Researcher: Which surface of YjhB, a NUDIX-family ADP-ribose pyrophosphatase from Paenibacillaceae, does this 75-residue minibinder cover?

Target: MRIACSAGGFIVNDNKVLLVQITYGANKGYWMLPGGFVEEGESFEEAAIREVKEETGLYAIPTRLIGVRTGFKERPDELEHGIYFIFEMEVLSGELVADGSEISEVKYVPIPDVLAHPQVVGLTKEIVRSYQHASQSSGLSRTASEIQTNNKYAKYKVYSLME

Starting binder: NRRARRMALLLRHREEVRAFNARGASDDDDDADGIGSDEGRRRHIRRFLKRMLAEMPDLTPEERAIIIEILQMLA

Predicted starting complex, target first:
């Protein structure tokens, strides 16, 4: 079994969601949250930070975990379990700049326009709809407490219920 | 050993790209969330390897050759 880990960023400013337009694959021209695969040695949080910076120009950090997508991809020569973490993120610095090759455009899109747009990917619409109905205390936050572990994990992170 | 892990990673990506190319292109690579597609995987490997070439000063000639080989296979 092959496992593919991914992380994406959900950034809202003034009731608008930051989206990227892709130039590749079957969804060429579609809009979605910035994100991508987790690299070797990288945490999910680090992947989200890196992908947002590379695709949008913004430096942002995770504030809470607001979604997890899982599923199997069946192929003739492989089975792949996909795990995709979606973090709400806070922008700390930077200016919007598309990467210019695989991302053609980056912009903040008003929530009603996201939900109505025929070329926004379905998962992005579901996350936006869920966010629209959620309270600020919804989702999972990274625990502030230090947790001892006998396993000596590198980059050990725990997300649990918000208080 | 960090260098041994780097070589293992590069060889794994080479095999991933070889497997993708052996399957051939397909119109059924649609993915409603945009993250899990074969083209998304190819994009990820391409971006990662290009960044390694640009940003890692301690790549050996062997590592560079493998990276360039993989990028050519993705072209």
């Amino acid at each position: 079994m092959r496992i593919a880990c991914s992380a994406g960023g959900f950034i809202v400013n003034d009731n608008k969601v930051l989206l990227v337009q892709i130039t590749y694959g079957a969804n060429k021209g579609y809009w979605m949250l910035p994100g991508g695969f987790v690299e070797e040695g990288e945490s999910f949080e680090e992947a989200a930070i890196r992908e947002v910076k590379e695709e949008t120009g913004l430096y942002a950090i995770p504030t809470r975990l607001i979604g997890v997508r899982t599923g199997f991809k069946e192929r003739p020569d492989e089975l792949e379990h996909g795990i995709y973490f979606i973090f709400e993120m806070e922008v700390l610095s930077g200016e919007l700049v598309a990467d210019g090759s695989e991302i053609s455009e980056v912009k903040y899109v008003p929530i009603p326009d996201v939900l109505a747009h025929p070329q926004v990917v379905g998962l992005t619409k579901e996350i936006v709809r869920s966010y629209q109905h959620a309270s600020q205390s919804s989702g999972l936050s990274r625990t502030a407490s230090e947790i001892q572990t006998n396993n000596k994990y590198a980059k050990y992170k725990v997300y649990s219920l918000m208080e | 050993n960090r260098r041994a892990r780097r070589m293992a990673l590069l060889l794994r990506h080479r095999e991933e790209v070889r497997a993708f190319n052996a399957r051939g292109a397909s119109d059924d690579d649609d993915d409603a969330d945009g993250i899990g597609s074969d083209e998304g995987r190819r994009r990820h490997i391409r971006r990662f390897l290009k960044r390694m070439l640009a940003e890692m000063p301690d790549l050996t000639p062997e590592e560079r050759a493998i990276i360039i080989e993989i990028l050519q296979m993705l072209a």

Modeller: It covers a varied patch of the target: an acidic stretch including Glu54, Glu55 and Glu102, aromatic Tyr24 and Phe37, and strands carrying basic Arg69, Lys73 and Arg75. The binder meets it with its first two helices and the loop between them. All structures and effects on binding here are computational judgements from structure prediction, not measurements.

Researcher: The first trial pairs A19R in helix 1 with H44S in helix 2. What happens?

Modeller: It scores above the start and becomes the working design. Binder Ala19 has no steady contact, whereas arginine forms salt bridges with target Asp77 and Glu78, despite lying near target Arg2. The smaller Ser44 keeps histidine's contact with target Phe37 but loses target Glu39. The new charge pairing may help, though neither swap is tested alone.

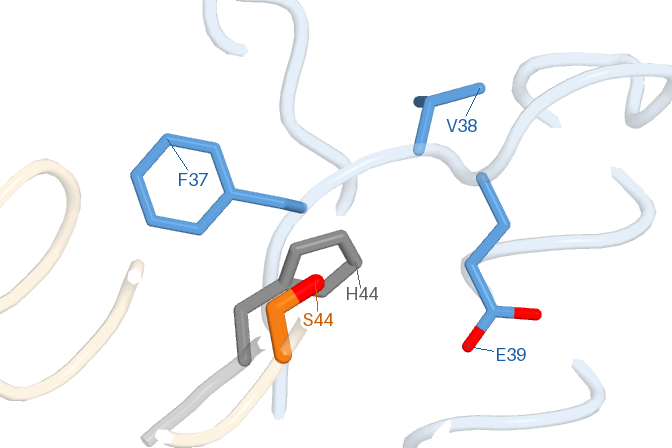
H44S beside target Phe37 and Glu39, with the old side chain gray, the new one orange and target residues blue. Each close-up shows one of several predicted models, with close polar atoms joined by dashes; the text counts only contacts that most of the models share.

Researcher: What about A32L and G36W in the loop?

Modeller: A predicted gain, and both are carried forward. Binder Trp36 keeps glycine's backbone hydrogen bond to target Lys73, adds a hydrogen bond to target Glu80, and lies against target Phe37 and the strands around Gly71 and Gly82. Binder Leu32 extends its backbone bonding from target Gly122 to Leu123 as well. The broad indole plausibly fills space that glycine leaves empty, but the credit belongs to the pair.

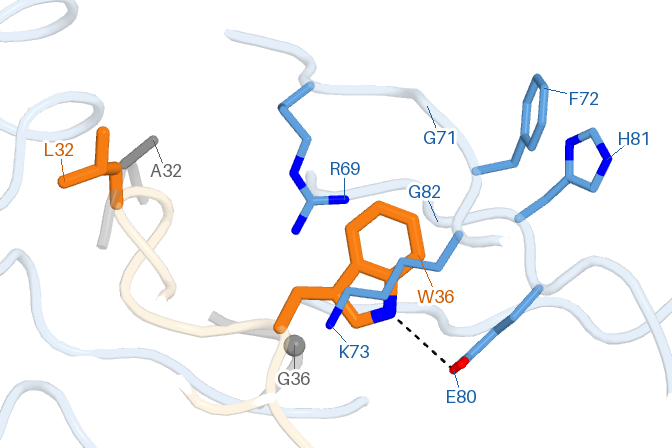
G36W and A32L with target Arg69, Gly71, Lys73, Glu80 and Gly82.

Researcher: And L9N in helix 1 with D38W in helix 2?

Modeller: That scores far below the working design. Binder Asn9 still touches target Glu40, as leucine does, but Trp38 gives up aspartate's salt bridge to target Arg75 and finds no steady partner. Either the lost charge pair or asparagine's poorer fit to a helix could contribute.

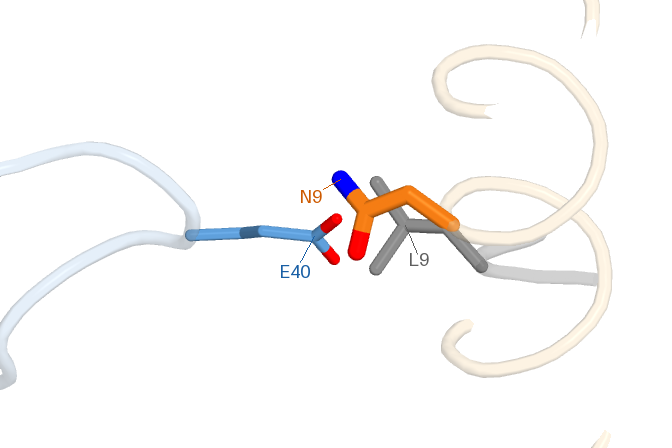
L9N beside target Glu40.

Researcher: How do R23K in helix 1 and R41N in helix 2 fare?

Modeller: They bring a large predicted loss. In the working design, binder Arg23 rests against target Arg75, and binder Arg41 against target Phe37. The variant cannot be placed reliably on the target, so there are no new contacts to explain the result.

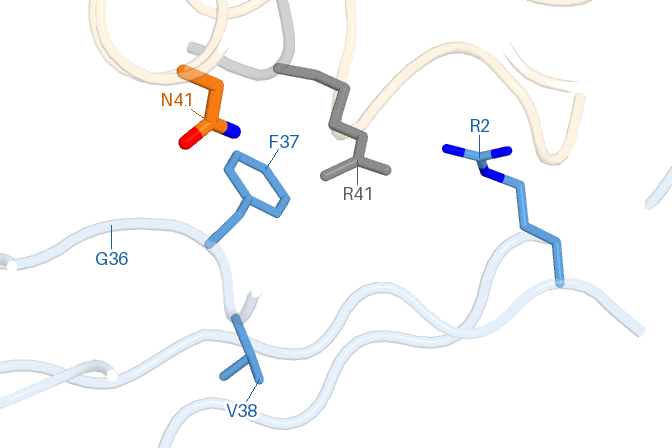
R41N laid onto the earlier design's pose, near target Arg2 and Phe37.

Researcher: What of L32V in the loop and E39Y in helix 2?

Modeller: The prediction is about level, so neither is kept. Binder Val32 retains the backbone bond to target Leu123 but not Gly122, and binder position 39 trades contact with target Gly25 for Tyr24. These small exchanges may offset each other.

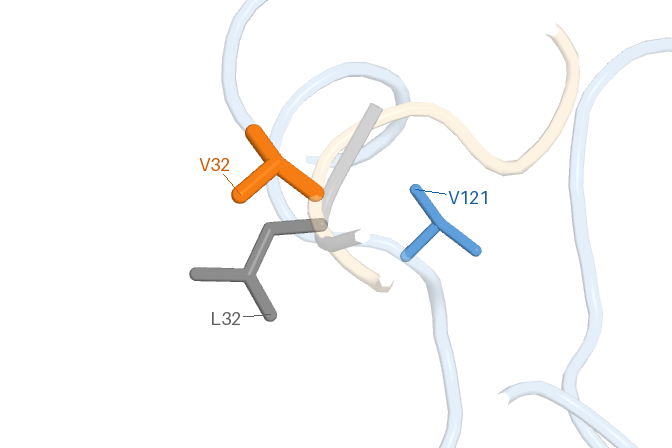
L32V beside target Val121.

Researcher: Suppose the loop takes D33P and helix 2 takes R47Q?

Modeller: The modelled interaction gets much weaker. Binder Pro33 touches target Ile22, Asn27 and Val121 but lacks aspartate's salt bridge to Arg69. Binder Gln47 only grazes target Glu102, where arginine pairs with Glu51 and Glu54. Both swaps remove complementary charges, and proline may also constrain the loop.

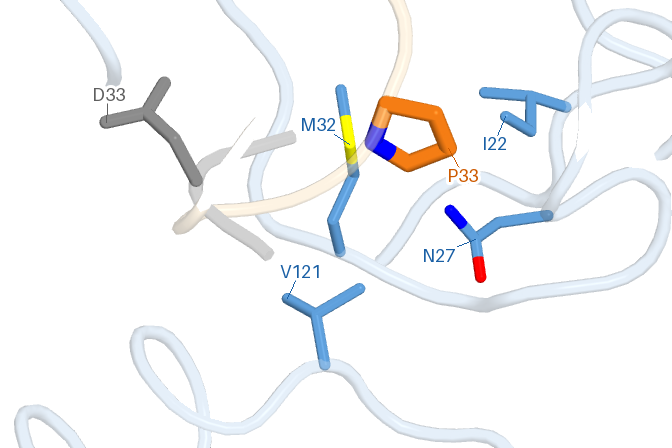
D33P with the old binder laid onto the new pose, near target Ile22, Asn27 and Val121.

Researcher: What follows from E16D in helix 1 and G40I in helix 2?

Modeller: The pair comes out behind in the prediction. Binder Asp16 keeps the salt bridge to target Arg2 but loses glutamate's packing there. Binder Ile40 presses against target Tyr24 and Phe37, which glycine hardly reaches. More contact need not mean a better fit: the branched side chain may crowd these rings, or the shorter acid may be responsible.

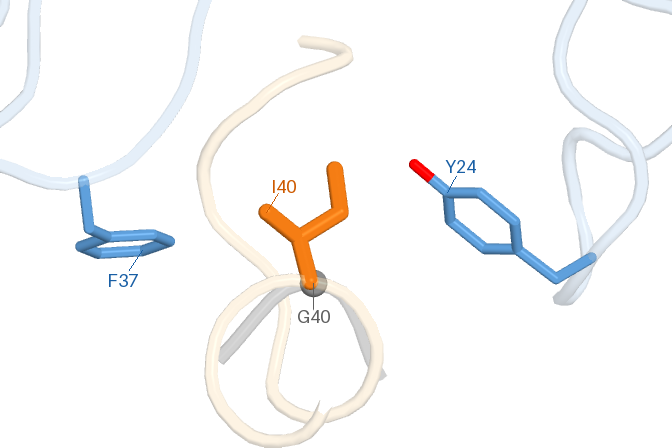
G40I beside target Tyr24 and Phe37.

Researcher: And the loop swaps D33F and W36Q?

Modeller: A large predicted loss. Binder Phe33 forfeits the salt bridge to target Arg69 and merely brushes Val121. Binder Gln36 hydrogen-bonds with target Arg69, Lys73 and Glu80 but lacks tryptophan's broad packing. Those polar bonds apparently cannot make up for removing both the ring and the charge.

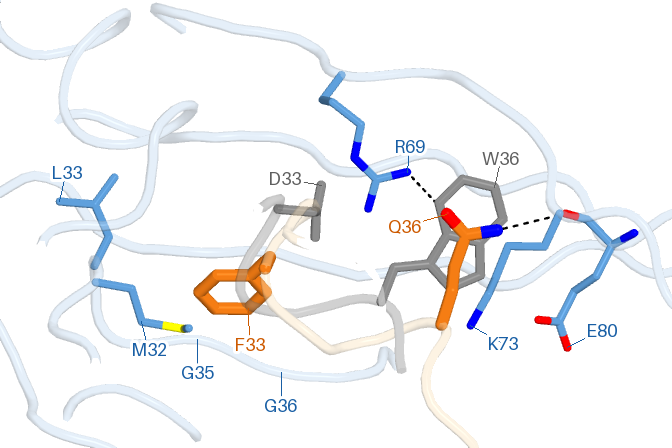
W36Q and D33F with target Met32, Arg69, Lys73 and Glu80.

Researcher: What if R19A and W36G restore the starting residues there?

Modeller: The variant scores below the working design. Binder Ala19 loses the salt bridges to target Asp77 and Glu78, and binder Gly36 only skims target Phe37, Arg69 and Lys73. This suggests that Arg19, Trp36 or both contribute to the earlier gains.

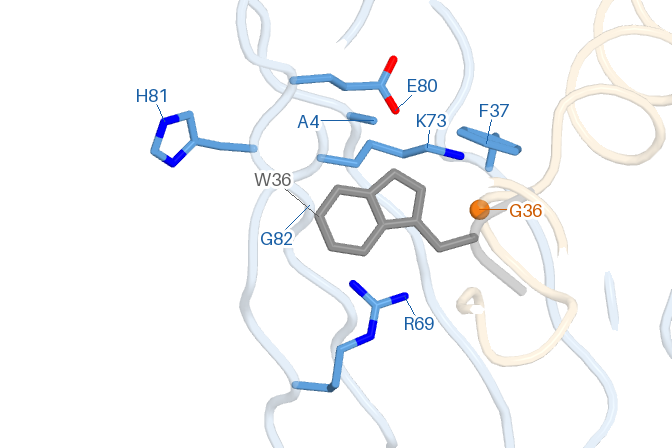
W36G with target Phe37, Arg69, Lys73 and Glu80.

Researcher: How about L9N again, now with R43I in helix 2?

Modeller: It falls far behind in the prediction. Beforehand, binder Leu9 touches target Glu40, while binder Arg43 lies against target Tyr24 and pairs with Glu55, Asp99 and Glu102. Afterwards, the binder's placement is too uncertain to read. L9N now appears in two large losses, which casts suspicion on it without clearing isoleucine.

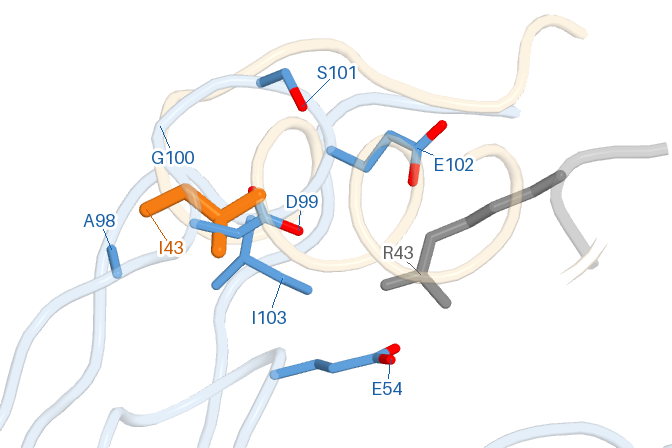
R43I laid onto the earlier design's pose, near target Glu54, Asp99 and Glu102.

Researcher: What does R23N do alone?

Modeller: The modelled interaction is essentially unchanged, and Arg23 stays. Asparagine leaves target Arg75 and just reaches Pro76, removing both packing and a like-charge encounter. This tolerance points toward R41N as the likelier cause of the loss seen with R23K.

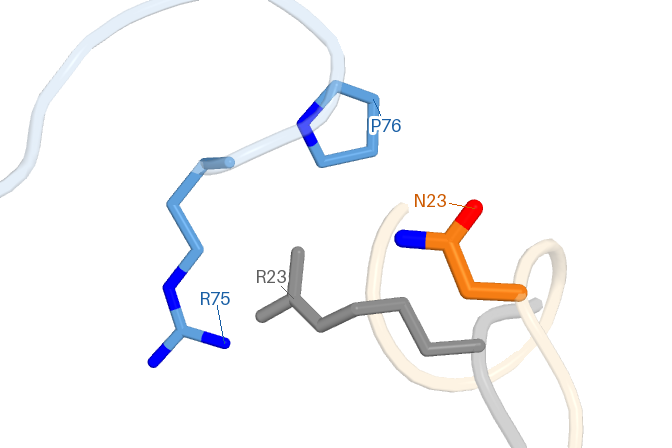
R23N beside target Arg75 and Pro76.

Researcher: And R43K with R51V, both in helix 2?

Modeller: Together they score far below the working design. Binder Lys43 keeps the packing against target Tyr24 and Glu102, but its only salt bridge is to Glu55. Binder Val51 makes no lasting contact, where arginine pairs with target Glu39 and Glu54. Charge pairing thins at both positions, and this trial cannot separate them.

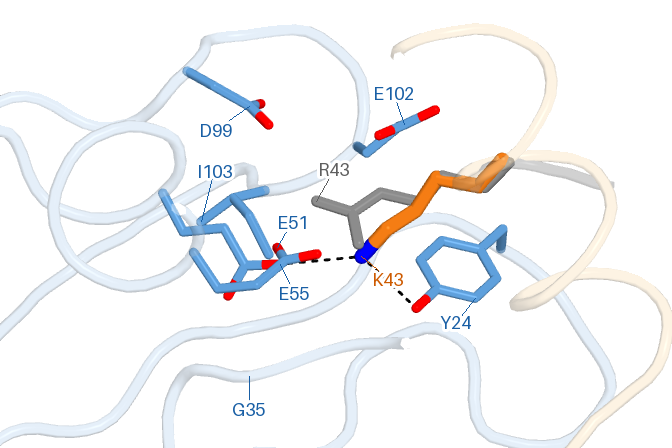
R43K with target Tyr24, Glu55, Asp99 and Glu102.

Researcher: What happens with W36G and R43F?

Modeller: The modelled interaction gets weaker. Binder Gly36 holds the backbone bond to target Lys73 but loses the indole's packing. Binder Phe43 still lies against target Tyr24 and Glu102, without salt bridges. Every removal of Trp36 so far accompanies a loss, suggesting that its ring matters.

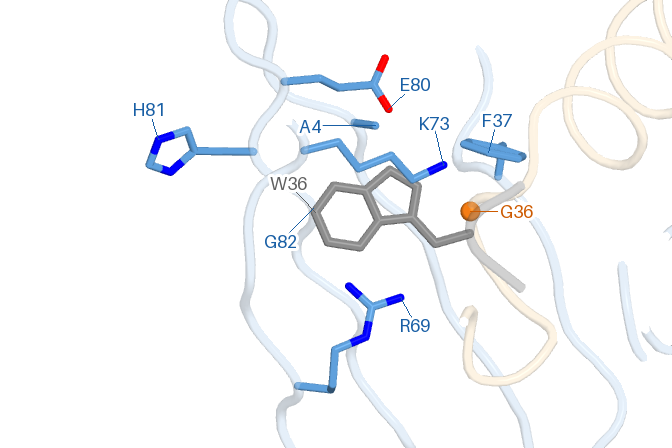
W36G with target Ala4, Phe37, Lys73 and Gly82.

Researcher: How does G40A do by itself?

Modeller: It scores about the same and is not adopted. Like glycine, binder Ala40 makes only glancing contact with target Tyr24 and Phe37, so a methyl group seems to fit. Binder Asp28 also loses its salt bridges to target Lys73 and Arg75, at no evident cost.

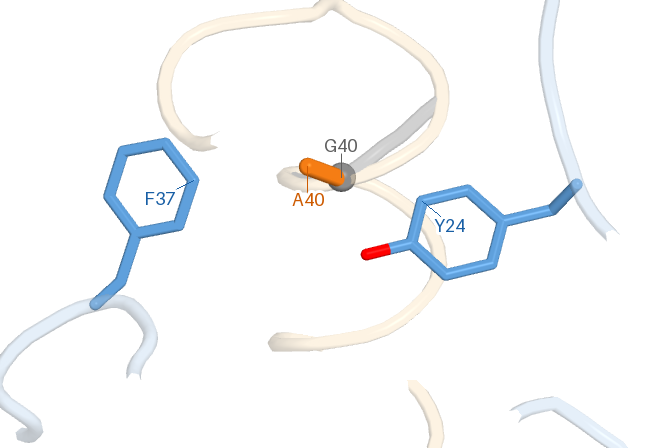
G40A beside target Tyr24 and Phe37.

Researcher: And R43M alone?

Modeller: The prediction hardly moves, so Arg43 remains. Methionine preserves the packing against target Tyr24 and Glu102 while giving up arginine's salt bridges, and target Glu102 switches partners from binder Arg46 to Arg47. The charge at position 43 therefore looks dispensable. The earlier losses may owe more to the accompanying swaps, or to side-chain shape.

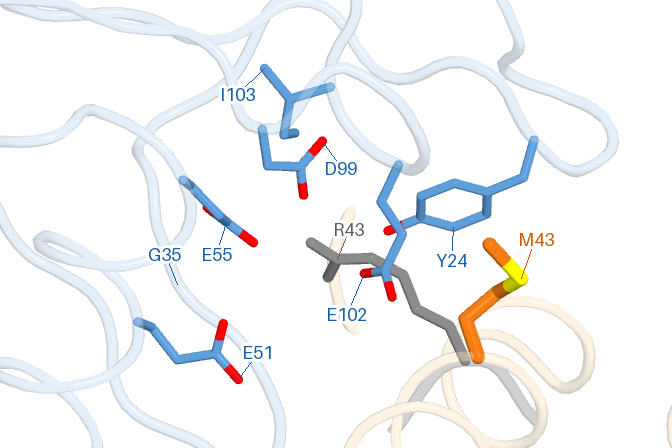
R43M with target Tyr24, Glu55, Asp99 and Glu102.

Researcher: What about R23M in helix 1?

Modeller: There is no clear predicted gain or loss, and the working design stands. Methionine drops the contact with target Arg75 and settles on nothing else, again suggesting that binder position 23 contributes little.

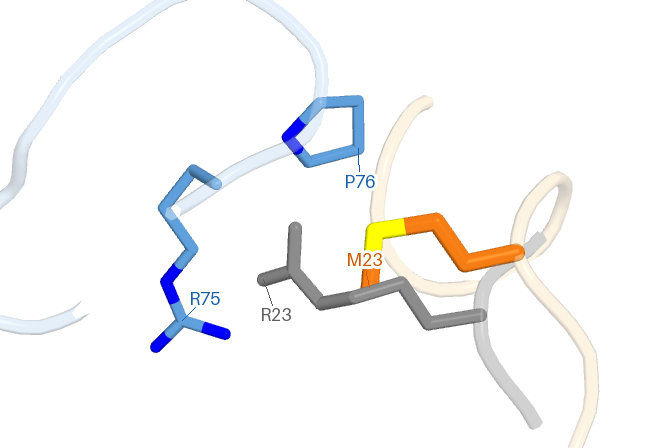
R23M beside target Arg75 and Pro76.

Researcher: What does D31H do in the loop?

Modeller: It comes out ahead in the prediction and joins the working design. Binder Asp31 offers a backbone hydrogen bond to target Asn27. Histidine hydrogen-bonds to target Asn27 and Tyr30, rests against Tyr30, and bonds backbone to backbone with Gly122. This lone swap earns the credit, probably because a polar ring can pack and hydrogen-bond at once.

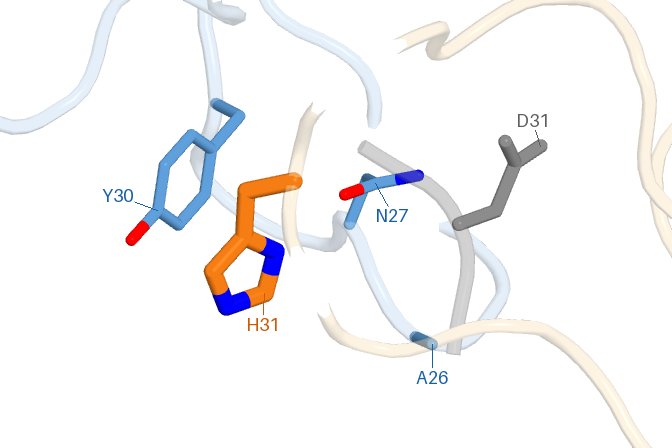
D31H with the old binder laid onto the new pose, near target Ala26, Asn27 and Tyr30.

Researcher: And H31D combined with G40I?

Modeller: That gives a large predicted loss. Binder Asp31 returns to its backbone bond with target Asn27, abandoning Tyr30 and Gly122, while binder Ile40 again presses on target Tyr24 and Phe37. Undoing the histidine presumably explains part of the drop, and isoleucine's bulk may add to it.

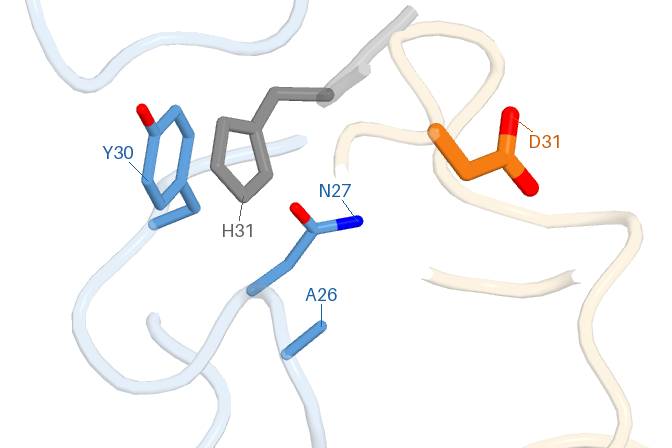
H31D beside target Ala26, Asn27 and Tyr30.

Researcher: How do R19K and G40E fare?

Modeller: They score below the working design. Binder Lys19 pairs with target Asp77 instead of Glu78. Binder Glu40 gains packing against target Tyr24 and Phe37 and a hydrogen bond to Tyr24, but brings negative charge close to target Glu55. Repulsion or crowding may outweigh those contacts, although lysine could share the blame.

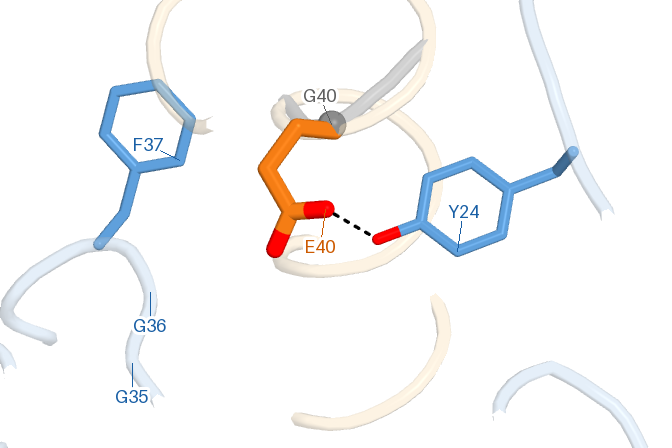
G40E beside target Tyr24 and Phe37.

Researcher: Which design is best overall?

Modeller: The one carrying A19R, D31H, A32L, G36W and H44S, which scores far above the start and has a confidently predicted interface.

Its sequence is: NRRARRMALLLRHREEVRRFNARGASDDDDHLDGIWSDEGRRRSIRRFLKRMLAEMPDLTPEERAIIIEILQMLA

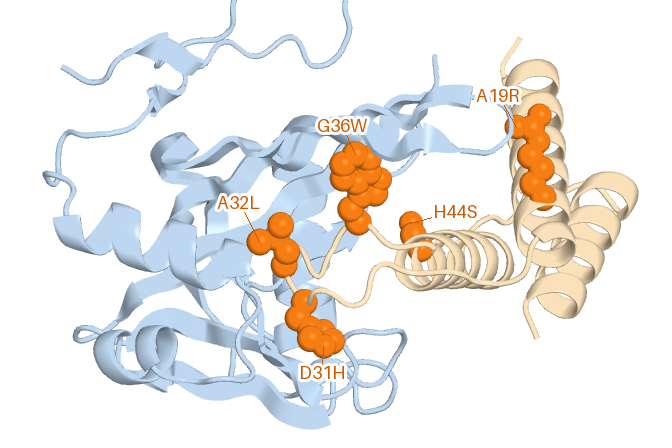
The whole final complex, with the target pale blue, the binder pale orange and side chains that differ from the start as orange spheres.

Researcher: So what does this target want from a binder?

Modeller: The predictions favor a loop with rings that both pack and hydrogen-bond: His31 against target Tyr30, and Trp36 across the target strands near Gly71 and Gly82. They also favor keeping complementary charges, with binder Asp33 and Asp38 facing target Arg69 and Arg75, and binder Arg19, Arg47 and Arg51 facing target glutamates. Binder Leu9 and Arg41 seem worth keeping for their packing. Among these, only His31 is supported by a single swap; the rest are inferred from pairs.

Binder position 23 is permissive, and position 43 accepts methionine, which preserves its packing against target Tyr24. Position 40 appears best kept small, as glycine or alanine. The predictions argue against putting bulk or negative charge there, removing the loop's rings, or trading Asp33 for a nonpolar side chain.